User: A tryptophan lies among arginines and lysines at a mostly helical site on a bacterial DNA alkylation repair enzyme. I have the enzyme sequence and an antibody Fv directed at that site.

Target: MREWAERDDLWLRRSAIISQLRHRERTNTQLLEDVIVPNLGDREFFVRKAIGWALRQYARTNPAWVRDVVTRHTDSMSGLSRREALKHL

Starting Fv: VH: QVQLVQSGAEVKKPGSSVKVSCKASGGTFRSLIISWVRQAPGQGLEWMGGILPSLDYTNYAQKFQGRVTITADESTSTAYMELSSLRSEDTAVYYCARADTDDTNYTLRVWGKGTTVTVSS VL: QSVLTQPPSVSAAPGQKVTISCSGSSSNIGDFDVSWYQQLPGTAPKLLIYDDNKRESGIPDRFSGSKSGTSATLGITGLQTGDEADYYCGTEIEDSPFYIVFGGGTKLTVL

Predicted starting complex, target first:
């Protein structure tokens, strides 16, 4: 998934970002951040939505980590991604 | 504020096709997701499909897959919905409606007035 | 039939309160925001409530939305005869871009 997160095909990048949507406690948070960070500057709607979606879902398991990630990447994270990630927090 | 203006009513025969237009005005067309929602007489709302013009990306409800084609023309800020192989049960009002790419969801904030399509022999 | 279940009809006298339910699942209402639409007779739907509980601009505060688990509720207080309409809930489903699933609709009659 790390390799896919840096491909030219936005759908491969999206797939990498959401690859752990249902992992809950099994989420590899280093992998999750590693697939999100290369895409934070992407203006594509589906990529921005996917970042927000992945973080929103994981926030149901570990909200503190998600708040921390959003805070650490405030300058590079799009408004859409941040609003989505924090929607239920 | 974006407004959505739809083409006029149509009467069609079974087996033919209809193409309904939806012109967006008063905003930025690239930032819209244009959805098509139909409503048969006395029935509820049914999402048919939608398009993000900036990516020329479409998604269709499975029920309509293979019969519906949604397109957009950025130069005229117009989306189109074409439904083929028409049957009498396709008689309905067809709405276009929009969501914005800056929203966190696909909420349909603005609706066209609808286009009545009647399919009869 | 819709995966979102609404009562077919509700009624109450002018000035009273009604609630309209919308029941779904964890894959729709449980994970995604609910919107509510009003359709007055002979007109296009109009957005009332978005993000579960936020009123669209110009909507009176006697309209409210709430969500608990996989169920959403539209509340209308101070009923007026002009509130007679069909009301639809709507939400996303997982991994279906742009898609809105609508409830079957609820006809409100003000008696």
């Amino acid at each position: 998934m790390r390799e896919w997160a840096e491909r030219d095909d936005l759908w491969l990048r999206r797939s990498a970002i959401i690859s752990q949507l249902r992992h809950r406690e099994r989420t590899n948070t280093q992998l999750l951040e590693d697939v999100i960070v290369p895409n934070l500057g992407d203006r594509e709607f589906f990529v921005r939505k996917a970042i927000g979606w992945a973080l929103r879902q994981y926030a149901r398991t570990n909200p503190a980590w998600v708040r921390d990630v959003v805070t650490r990447h405030t300058d590079s994270m799009s408004g859409l991604s941040r609003r989505e990630a924090l929607k239920h927090l | 504020q974006v407004q959505l203006v739809q083409s006029g009513a149509e009467v069609k025969k079974p087996g033919s096709s209809v193409k309904v237009s939806c012109k967006a005005s008063g905003g930025t067309f690239r930032s819209l997701i244009i959805s098509w929602v139909r409503q048969a007489p006395g029935q509820g709302l049914e999402w048919m499909g939608g398009i993000l013009p900036s990516l020329d990306y479409t998604n269709y409800a499975q029920k309509f897959q293979g019969r519906v084609t949604i397109t957009a023309d950025e130069s005229t800020s117009t989306a189109y919905m074409e439904l083929s192989s028409l049957r009498s049960e396709d008689t309905a009002v067809y709405y276009c409606a929009r969501a914005d790419t800056d929203d966190t969801n696909y909420t349909l904030r603005v609706w066209g007035k609808g286009t009545t399509v009647t399919v009869s022999s | 039939q819709s995966v979102l279940t609404q009562p077919p009809s509700v009624s109450a006298a002018p000035g009273q309160k009604v609630t309209i339910s919308c029941s779904g699942s964890s894959s729709n209402i449980g994970d995604f925001d609910v919107s509510w639409y009003q359709q007055l007779p002979g007109t296009a739907p109009k957005l009332l409530i978005y993000d579960d509980n936020k009123r669209e601009s110009g909507i009176p505060d006697r309209f409210s939305g709430s969500k608990s688990g996989t169920s959403a509720t539209l509340g209308i207080t101070g009923l007026q005869t002009g509130d007679e309409a069909d009301y639809y809930c709507g939400t996303e489903i997982e991994d279906s871009p742009f898609y809105i699933v609508f409830g079957g609709g609820t006809k409100l009659t003000v008696l």

How should I read the trials?

Advisor: Structures and binding effects alike are predictions from modelled interfaces, not measurements. Each trial is compared with the working design, the best so far. Numbering is sequential along each chain; antibody residues carry VH or VL, and unmarked residues are the target's.

User: What does VL Asp31→Phe + VL Phe98→Leu do?

Advisor: VL Asp31, in CDR-L1, pairs with Arg60 and hydrogen-bonds to Gln57; VL Phe98, in CDR-L3, rests on Phe46. The predicted effect is positive, and both swaps stay. VL Leu98 still meets Phe46, while VL Phe31 lies against Leu21, Arg22, Trp53 and Gln57, its backbone bonding to Arg56. Covering that patch probably outweighs the lost salt bridge.

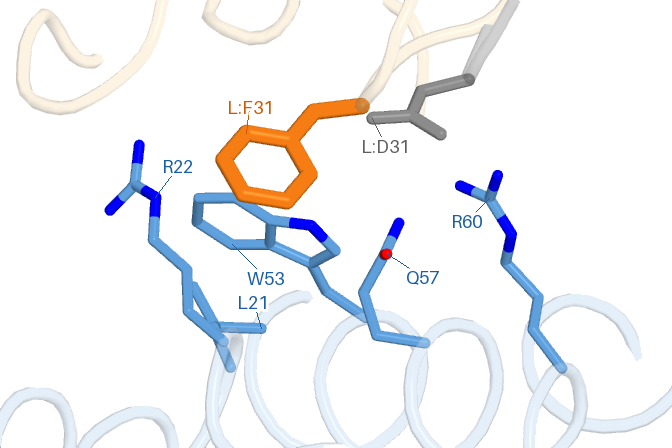
VL Asp31→Phe near Leu21, Arg22, Trp53, Gln57 and Arg60, with the old side chain gray, the new one orange and target residues blue. Here and below, any dashes link polar atoms that lie close in one sampled model; the discussion ignores those that don't recur across predictions.

User: And VH Pro53→Ile + VL Phe31→Tyr + VL Phe32→Tyr?

Advisor: VH Pro53 has no lasting contact, and both phenylalanines touch Trp53. This variant is less likely to bind, by the model. VL Tyr32 keeps Trp53, but VL Tyr31 loses it and Leu21, which may explain the decline.

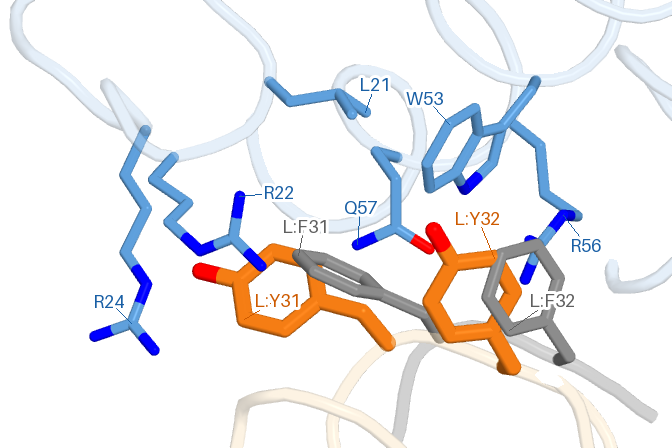
VL Phe31→Tyr + VL Phe32→Tyr near Leu21, Arg22, Trp53 and Gln57.

User: What about VH Leu55→Arg + VL Asp52→Asn?

Advisor: VH Leu55, in CDR-H2, leans on Phe46; VL Asp52 grazes His88. The model makes binding more likely, so both are kept. VH Arg55 forms a salt bridge with Glu44, an acidic loop residue in a largely basic site. That is the likelier cause, since VL Asn52 still only grazes His88.

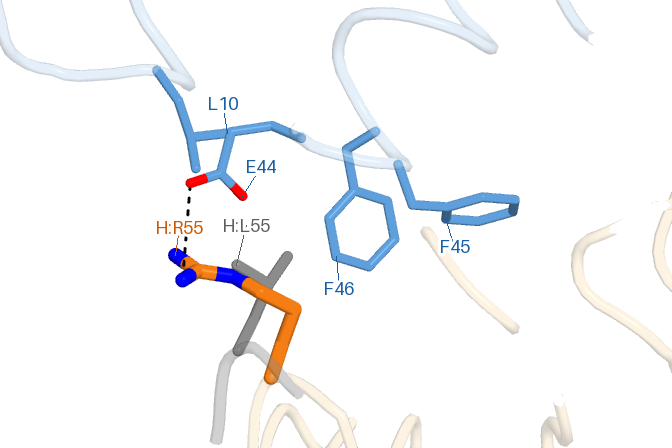
VH Leu55→Arg near Glu44, Phe45 and Phe46.

User: How does VH Asp56→Gly + VH Asp102→Glu + VH Asn105→Ser fare?

Advisor: VH Asp56 has no stable contact. In CDR-H3, VH Asp102 makes a backbone hydrogen bond with Arg83, and VH Asn105 skims Lys49 and Lys87. The predicted effect is positive, and all three join the working design. VH Glu102 forms salt bridges with both Arg48 and Arg83, plausibly through its longer reach, though no swap is isolated.

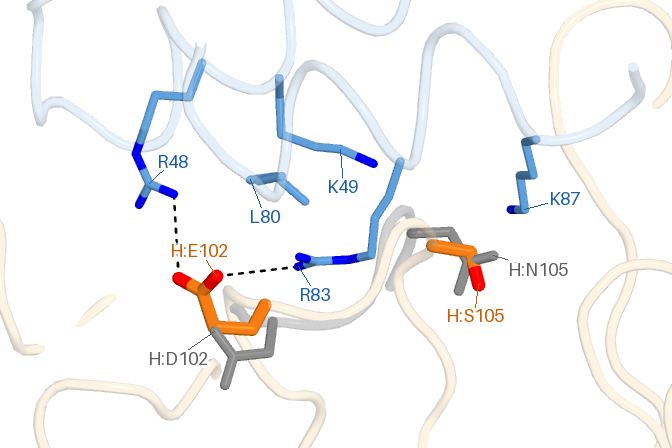
VH Asp102→Glu + VH Asn105→Ser near Arg48, Lys49, Arg83 and Lys87.

User: What happens with VH Arg55→His + VH Tyr57→Ser?

Advisor: VH Arg55 pairs with Glu44, and VH Tyr57 covers Trp11 and Phe46. Predicted binding is about unchanged, so the working design stands. VH His55 hydrogen-bonds to Glu44, and VH Ser57 keeps Phe46 but not Trp11. These partial replacements apparently suffice.

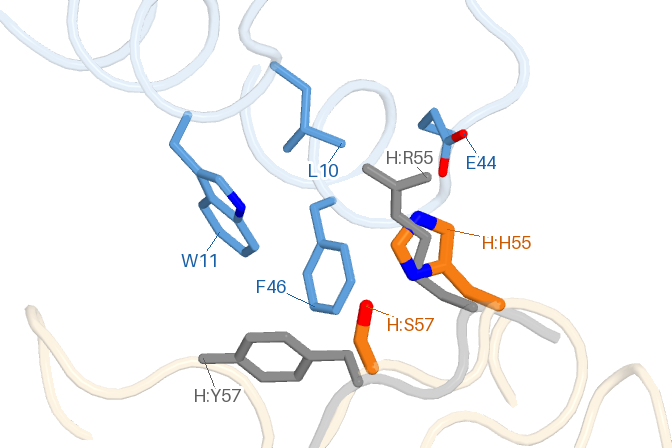
VH Arg55→His + VH Tyr57→Ser near Trp11, Glu44 and Phe46.

User: And VH Thr104→Ile + VL Glu94→Asp?

Advisor: VH Thr104 nestles against Arg83, Glu84 and Lys87, hydrogen-bonding to Lys87; VL Glu94 pairs with Arg22. The predicted effect is negative. VL Asp94 preserves its pairing, but VH Ile104 trades Arg83 and Lys87 for packing on Lys49 and Leu80, and VH Glu102 loses Arg48. A small polar residue may suit these charged surroundings better.

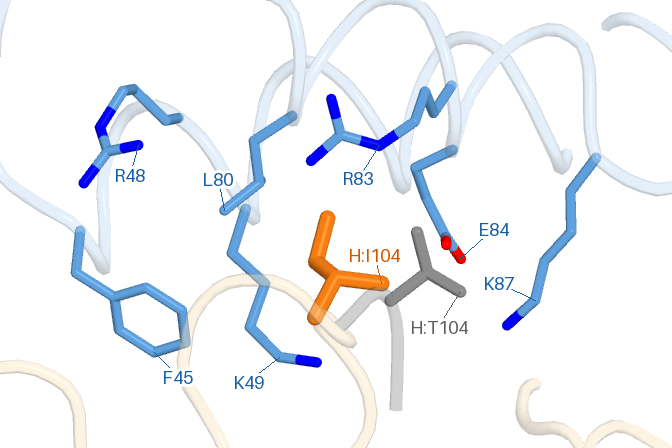
VH Thr104→Ile near Lys49, Leu80, Arg83, Glu84 and Lys87.

User: What does VL Asp33→Trp do?

Advisor: VL Asp33 has a salt bridge to Lys87 and a hydrogen bond to His88. By the model, the variant is far less likely to bind. Tryptophan lies against both residues but makes neither bond, and VL Gly30 and VL Asp51 lose contacts too. Bulk seems a poor substitute for charge here.

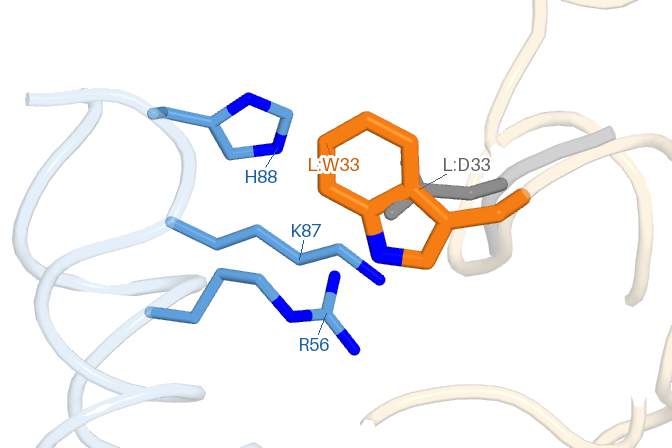
VL Asp33→Trp near Arg56, Lys87 and His88.

User: How about VL Phe31→Tyr + VL Asp51→Gly?

Advisor: VL Phe31 covers the Trp53 patch, and VL Asp51, in CDR-L2, also pairs with Lys87. Binding becomes less likely in the model. Tyrosine retains the patch this time and hydrogen-bonds to Arg22, while glycine lets go of Lys87, making the missing acid a plausible cause.

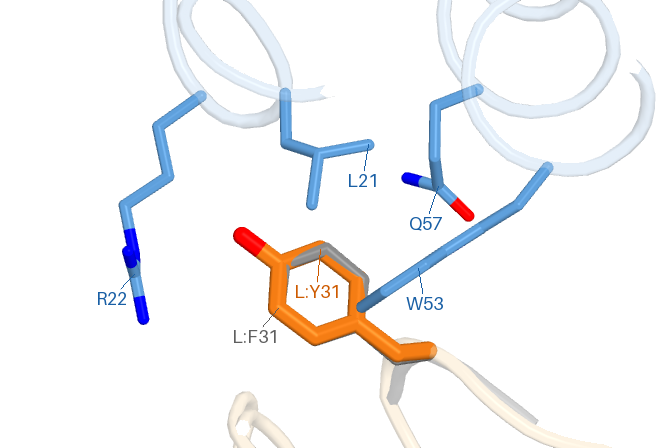
VL Phe31→Tyr near Leu21, Arg22, Trp53 and Gln57.

User: And VL Phe31→Asp + VL Phe32→Tyr?

Advisor: Both original rings touch Trp53, with VL Phe31 also reaching Leu21. The predicted effect is negative. VL Tyr32 stays on Trp53, and VL Asp31 pairs with Arg22 and Arg60 but abandons the packing. Exposed salt bridges compete with water and may be worth less than the ring.

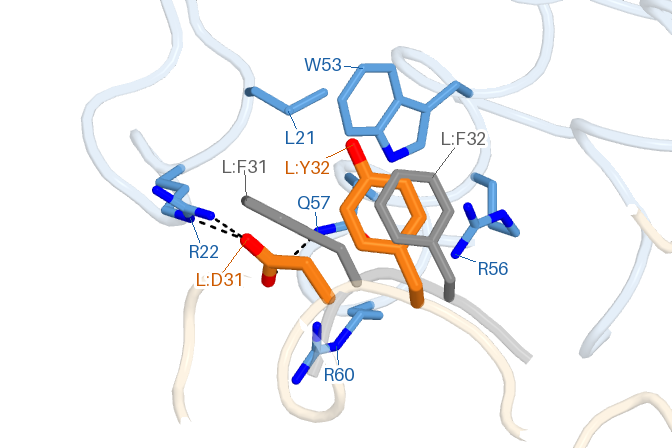
VL Phe31→Asp + VL Phe32→Tyr near Arg22, Trp53, Gln57 and Arg60.

User: What of VH Arg55→Glu + VH Glu102→Asp + VL Phe31→Asp?

Advisor: The original residues engage Glu44, the Arg48 and Arg83 pair, and the Trp53 patch, respectively. The model rates this design less likely to bind. VH Glu55 puts like charge beside Glu44, VH Asp102 loses both salt bridges, and VL Asp31 gains Arg60 but leaves Leu21 and Trp53. Any of these could contribute.

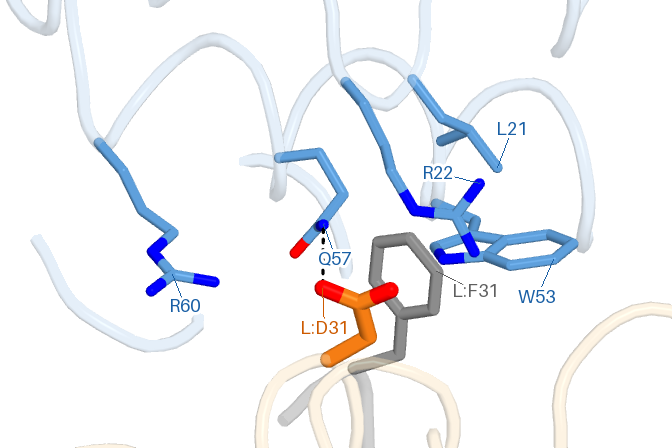
VL Phe31→Asp near Leu21, Arg22, Trp53, Gln57 and Arg60.

User: How does VL Phe31→Tyr + VL Asp51→His fare?

Advisor: VL Phe31 spans Leu21, Arg22, Trp53 and Gln57, while VL Asp51 holds Lys87. Here the predicted effect is negative. Tyrosine hydrogen-bonds to Arg22 but loses Leu21, and histidine finds no regular partner. Losing the Lys87 pairing may again matter, though tyrosine accompanies both VL Asp51 swaps.

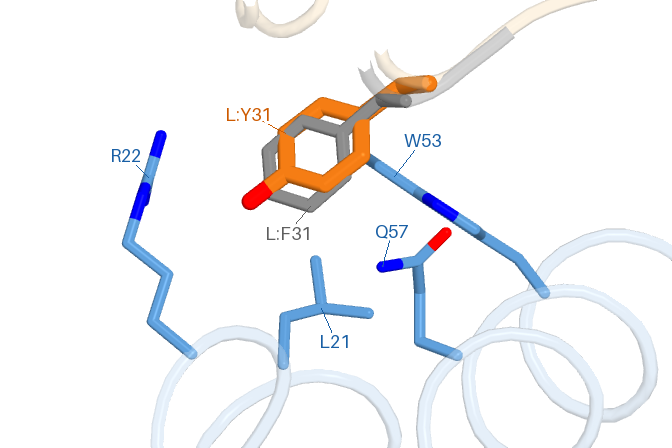
VL Phe31→Tyr near Leu21, Arg22, Trp53 and Gln57.

User: And VH Tyr57→Gly + VH Asp103→Glu?

Advisor: VH Tyr57 rests on Trp11 and Phe46; VH Asp103 only brushes Lys49 and Leu80. The predicted effect is strongly negative. VH Glu103 remains peripheral, and glycine loses both aromatic partners. Serine at least kept Phe46, so losing that contact or loosening the loop may be responsible.

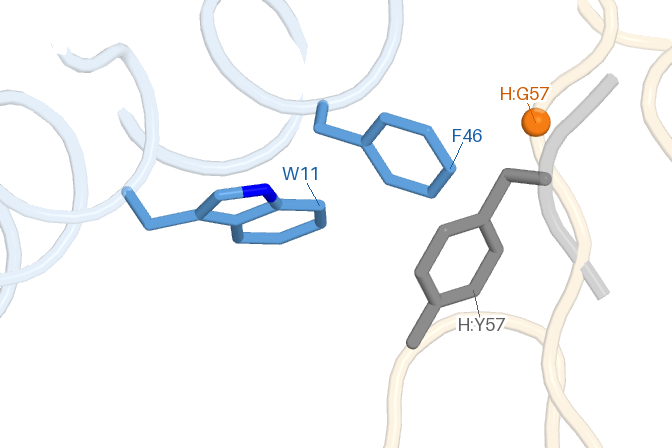
VH Tyr57→Gly near Trp11 and Phe46.

User: What does VH Tyr106→Leu do?

Advisor: VH Tyr106 sits against Phe45. The model finds binding about as likely as before, and tyrosine stays. Leucine makes no persistent contact, suggesting that this ring is dispensable in the current design.

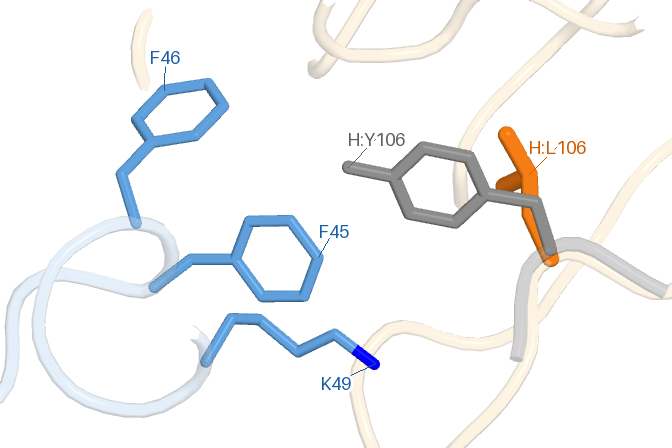
VH Tyr106→Leu near Phe45, Phe46 and Lys49.

User: And VH Thr107→Ala?

Advisor: VH Thr107, in CDR-H3, has no consistent target contact. The variant is more likely to bind, by the model, and becomes the working design. Alanine has no such contact either, and VH Thr104 loses a backbone bond to Lys49, so the contacts do not explain the gain.

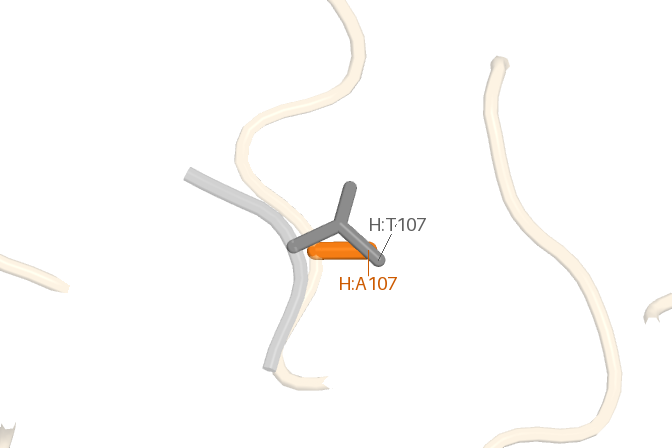
VH Thr107→Ala, with no target residue close enough to draw.

User: What about VH Thr101→Gly + VH Tyr106→Phe?

Advisor: Both original residues touch Phe45, and VH Tyr106 now also meets Lys49. The predicted effect is negative. Glycine merely skims Phe45 and Leu80, phenylalanine loses steady contact, and VL Glu92 loses its salt bridge to Lys49. Removing both supports from Phe45 together may be the cost.

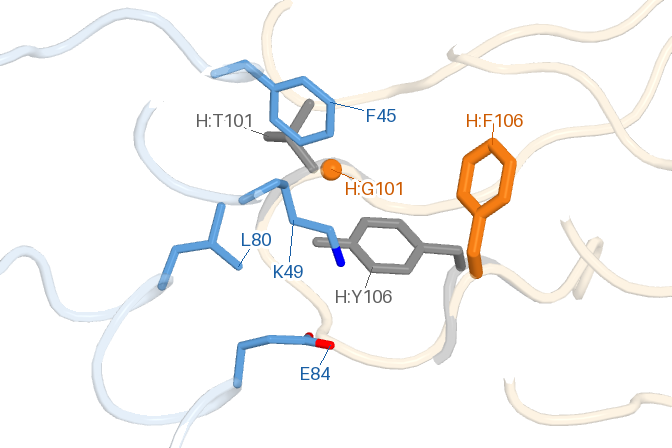
VH Thr101→Gly + VH Tyr106→Phe near Phe45, Lys49 and Leu80.

User: And VH Tyr106→Leu + VL Phe31→Ala?

Advisor: VH Tyr106 lies on Phe45 and Lys49, VL Phe31 on the Trp53 patch. Binding is much less likely, by the model. Leucine disengages, VL Glu92 loses Lys49, and alanine keeps only the backbone bond to Arg56. Since the leucine swap alone was neutral, albeit before VH Ala107, losing VL Phe31 is probably the larger factor.

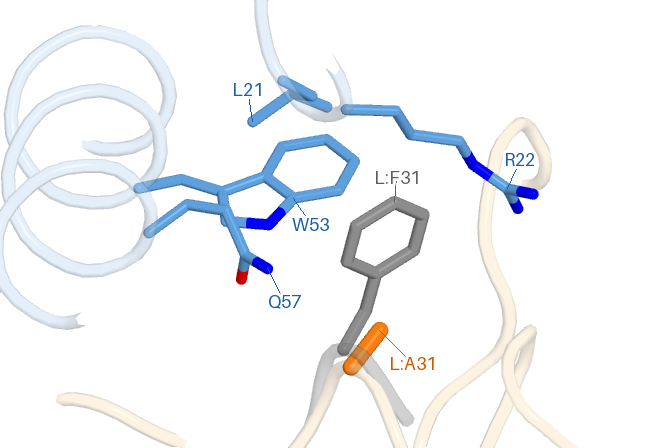
VL Phe31→Ala near Leu21, Arg22, Trp53 and Gln57.

User: Which design comes out best?

Advisor: The one carrying VH Leu55→Arg + VH Asp56→Gly + VH Asp102→Glu + VH Asn105→Ser + VH Thr107→Ala + VL Asp31→Phe + VL Asp52→Asn + VL Phe98→Leu. By the model, it is far more likely to bind than the starting Fv, and its interface is predicted with confidence.

Best design: VH: QVQLVQSGAEVKKPGSSVKVSCKASGGTFRSLIISWVRQAPGQGLEWMGGILPSRGYTNYAQKFQGRVTITADESTSTAYMELSSLRSEDTAVYYCARADTEDTSYALRVWGKGTTVTVSS VL: QSVLTQPPSVSAAPGQKVTISCSGSSSNIGFFDVSWYQQLPGTAPKLLIYDNNKRESGIPDRFSGSKSGTSATLGITGLQTGDEADYYCGTEIEDSPLYIVFGGGTKLTVL

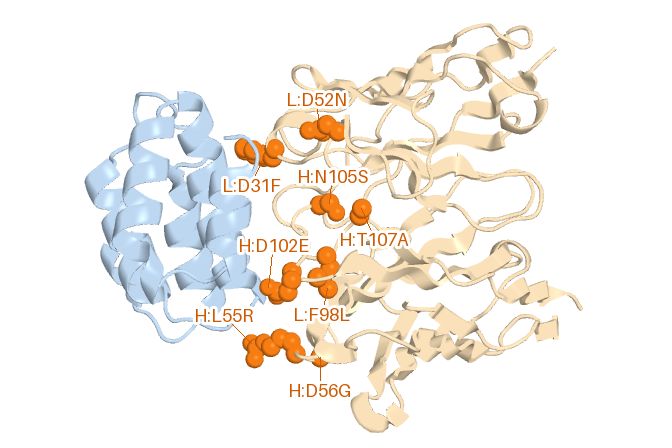
The whole complex, with the target pale blue, the Fv pale orange and side chains differing from the start as orange spheres.

User: So what does this target want from a binder?

Advisor: The predictions favor covering its hydrophobic patches and matching the surrounding charges. Phenylalanine at VL 31 suits the surface around Leu21 and Trp53, with VL Phe32 alongside. Phe45, Phe46 and Trp11 take packing from a group including VH Ile33, VH Leu52, VH Tyr57, VH Thr101, VL Pro97 and VL Leu98.

Acids are favored opposite the basic residues: VL Asp33 and VL Asp51 at Lys87, glutamate at VH 102 for Arg48 and Arg83, and VL Glu92 and VL Glu94 at Lys49 and Arg22. Glu44 appears to prefer arginine or a hydrogen-bonding residue at VH 55, and small, polar threonine suits VH 104.

The clearest thing to avoid is tryptophan in place of VL Asp33. On the weaker evidence of combined swaps, the predictions also disfavor alanine, aspartate or tyrosine at VL 31, glycine at VH 57 or VH 101, removing the acid at VL 51, and placing an acid beside Glu44.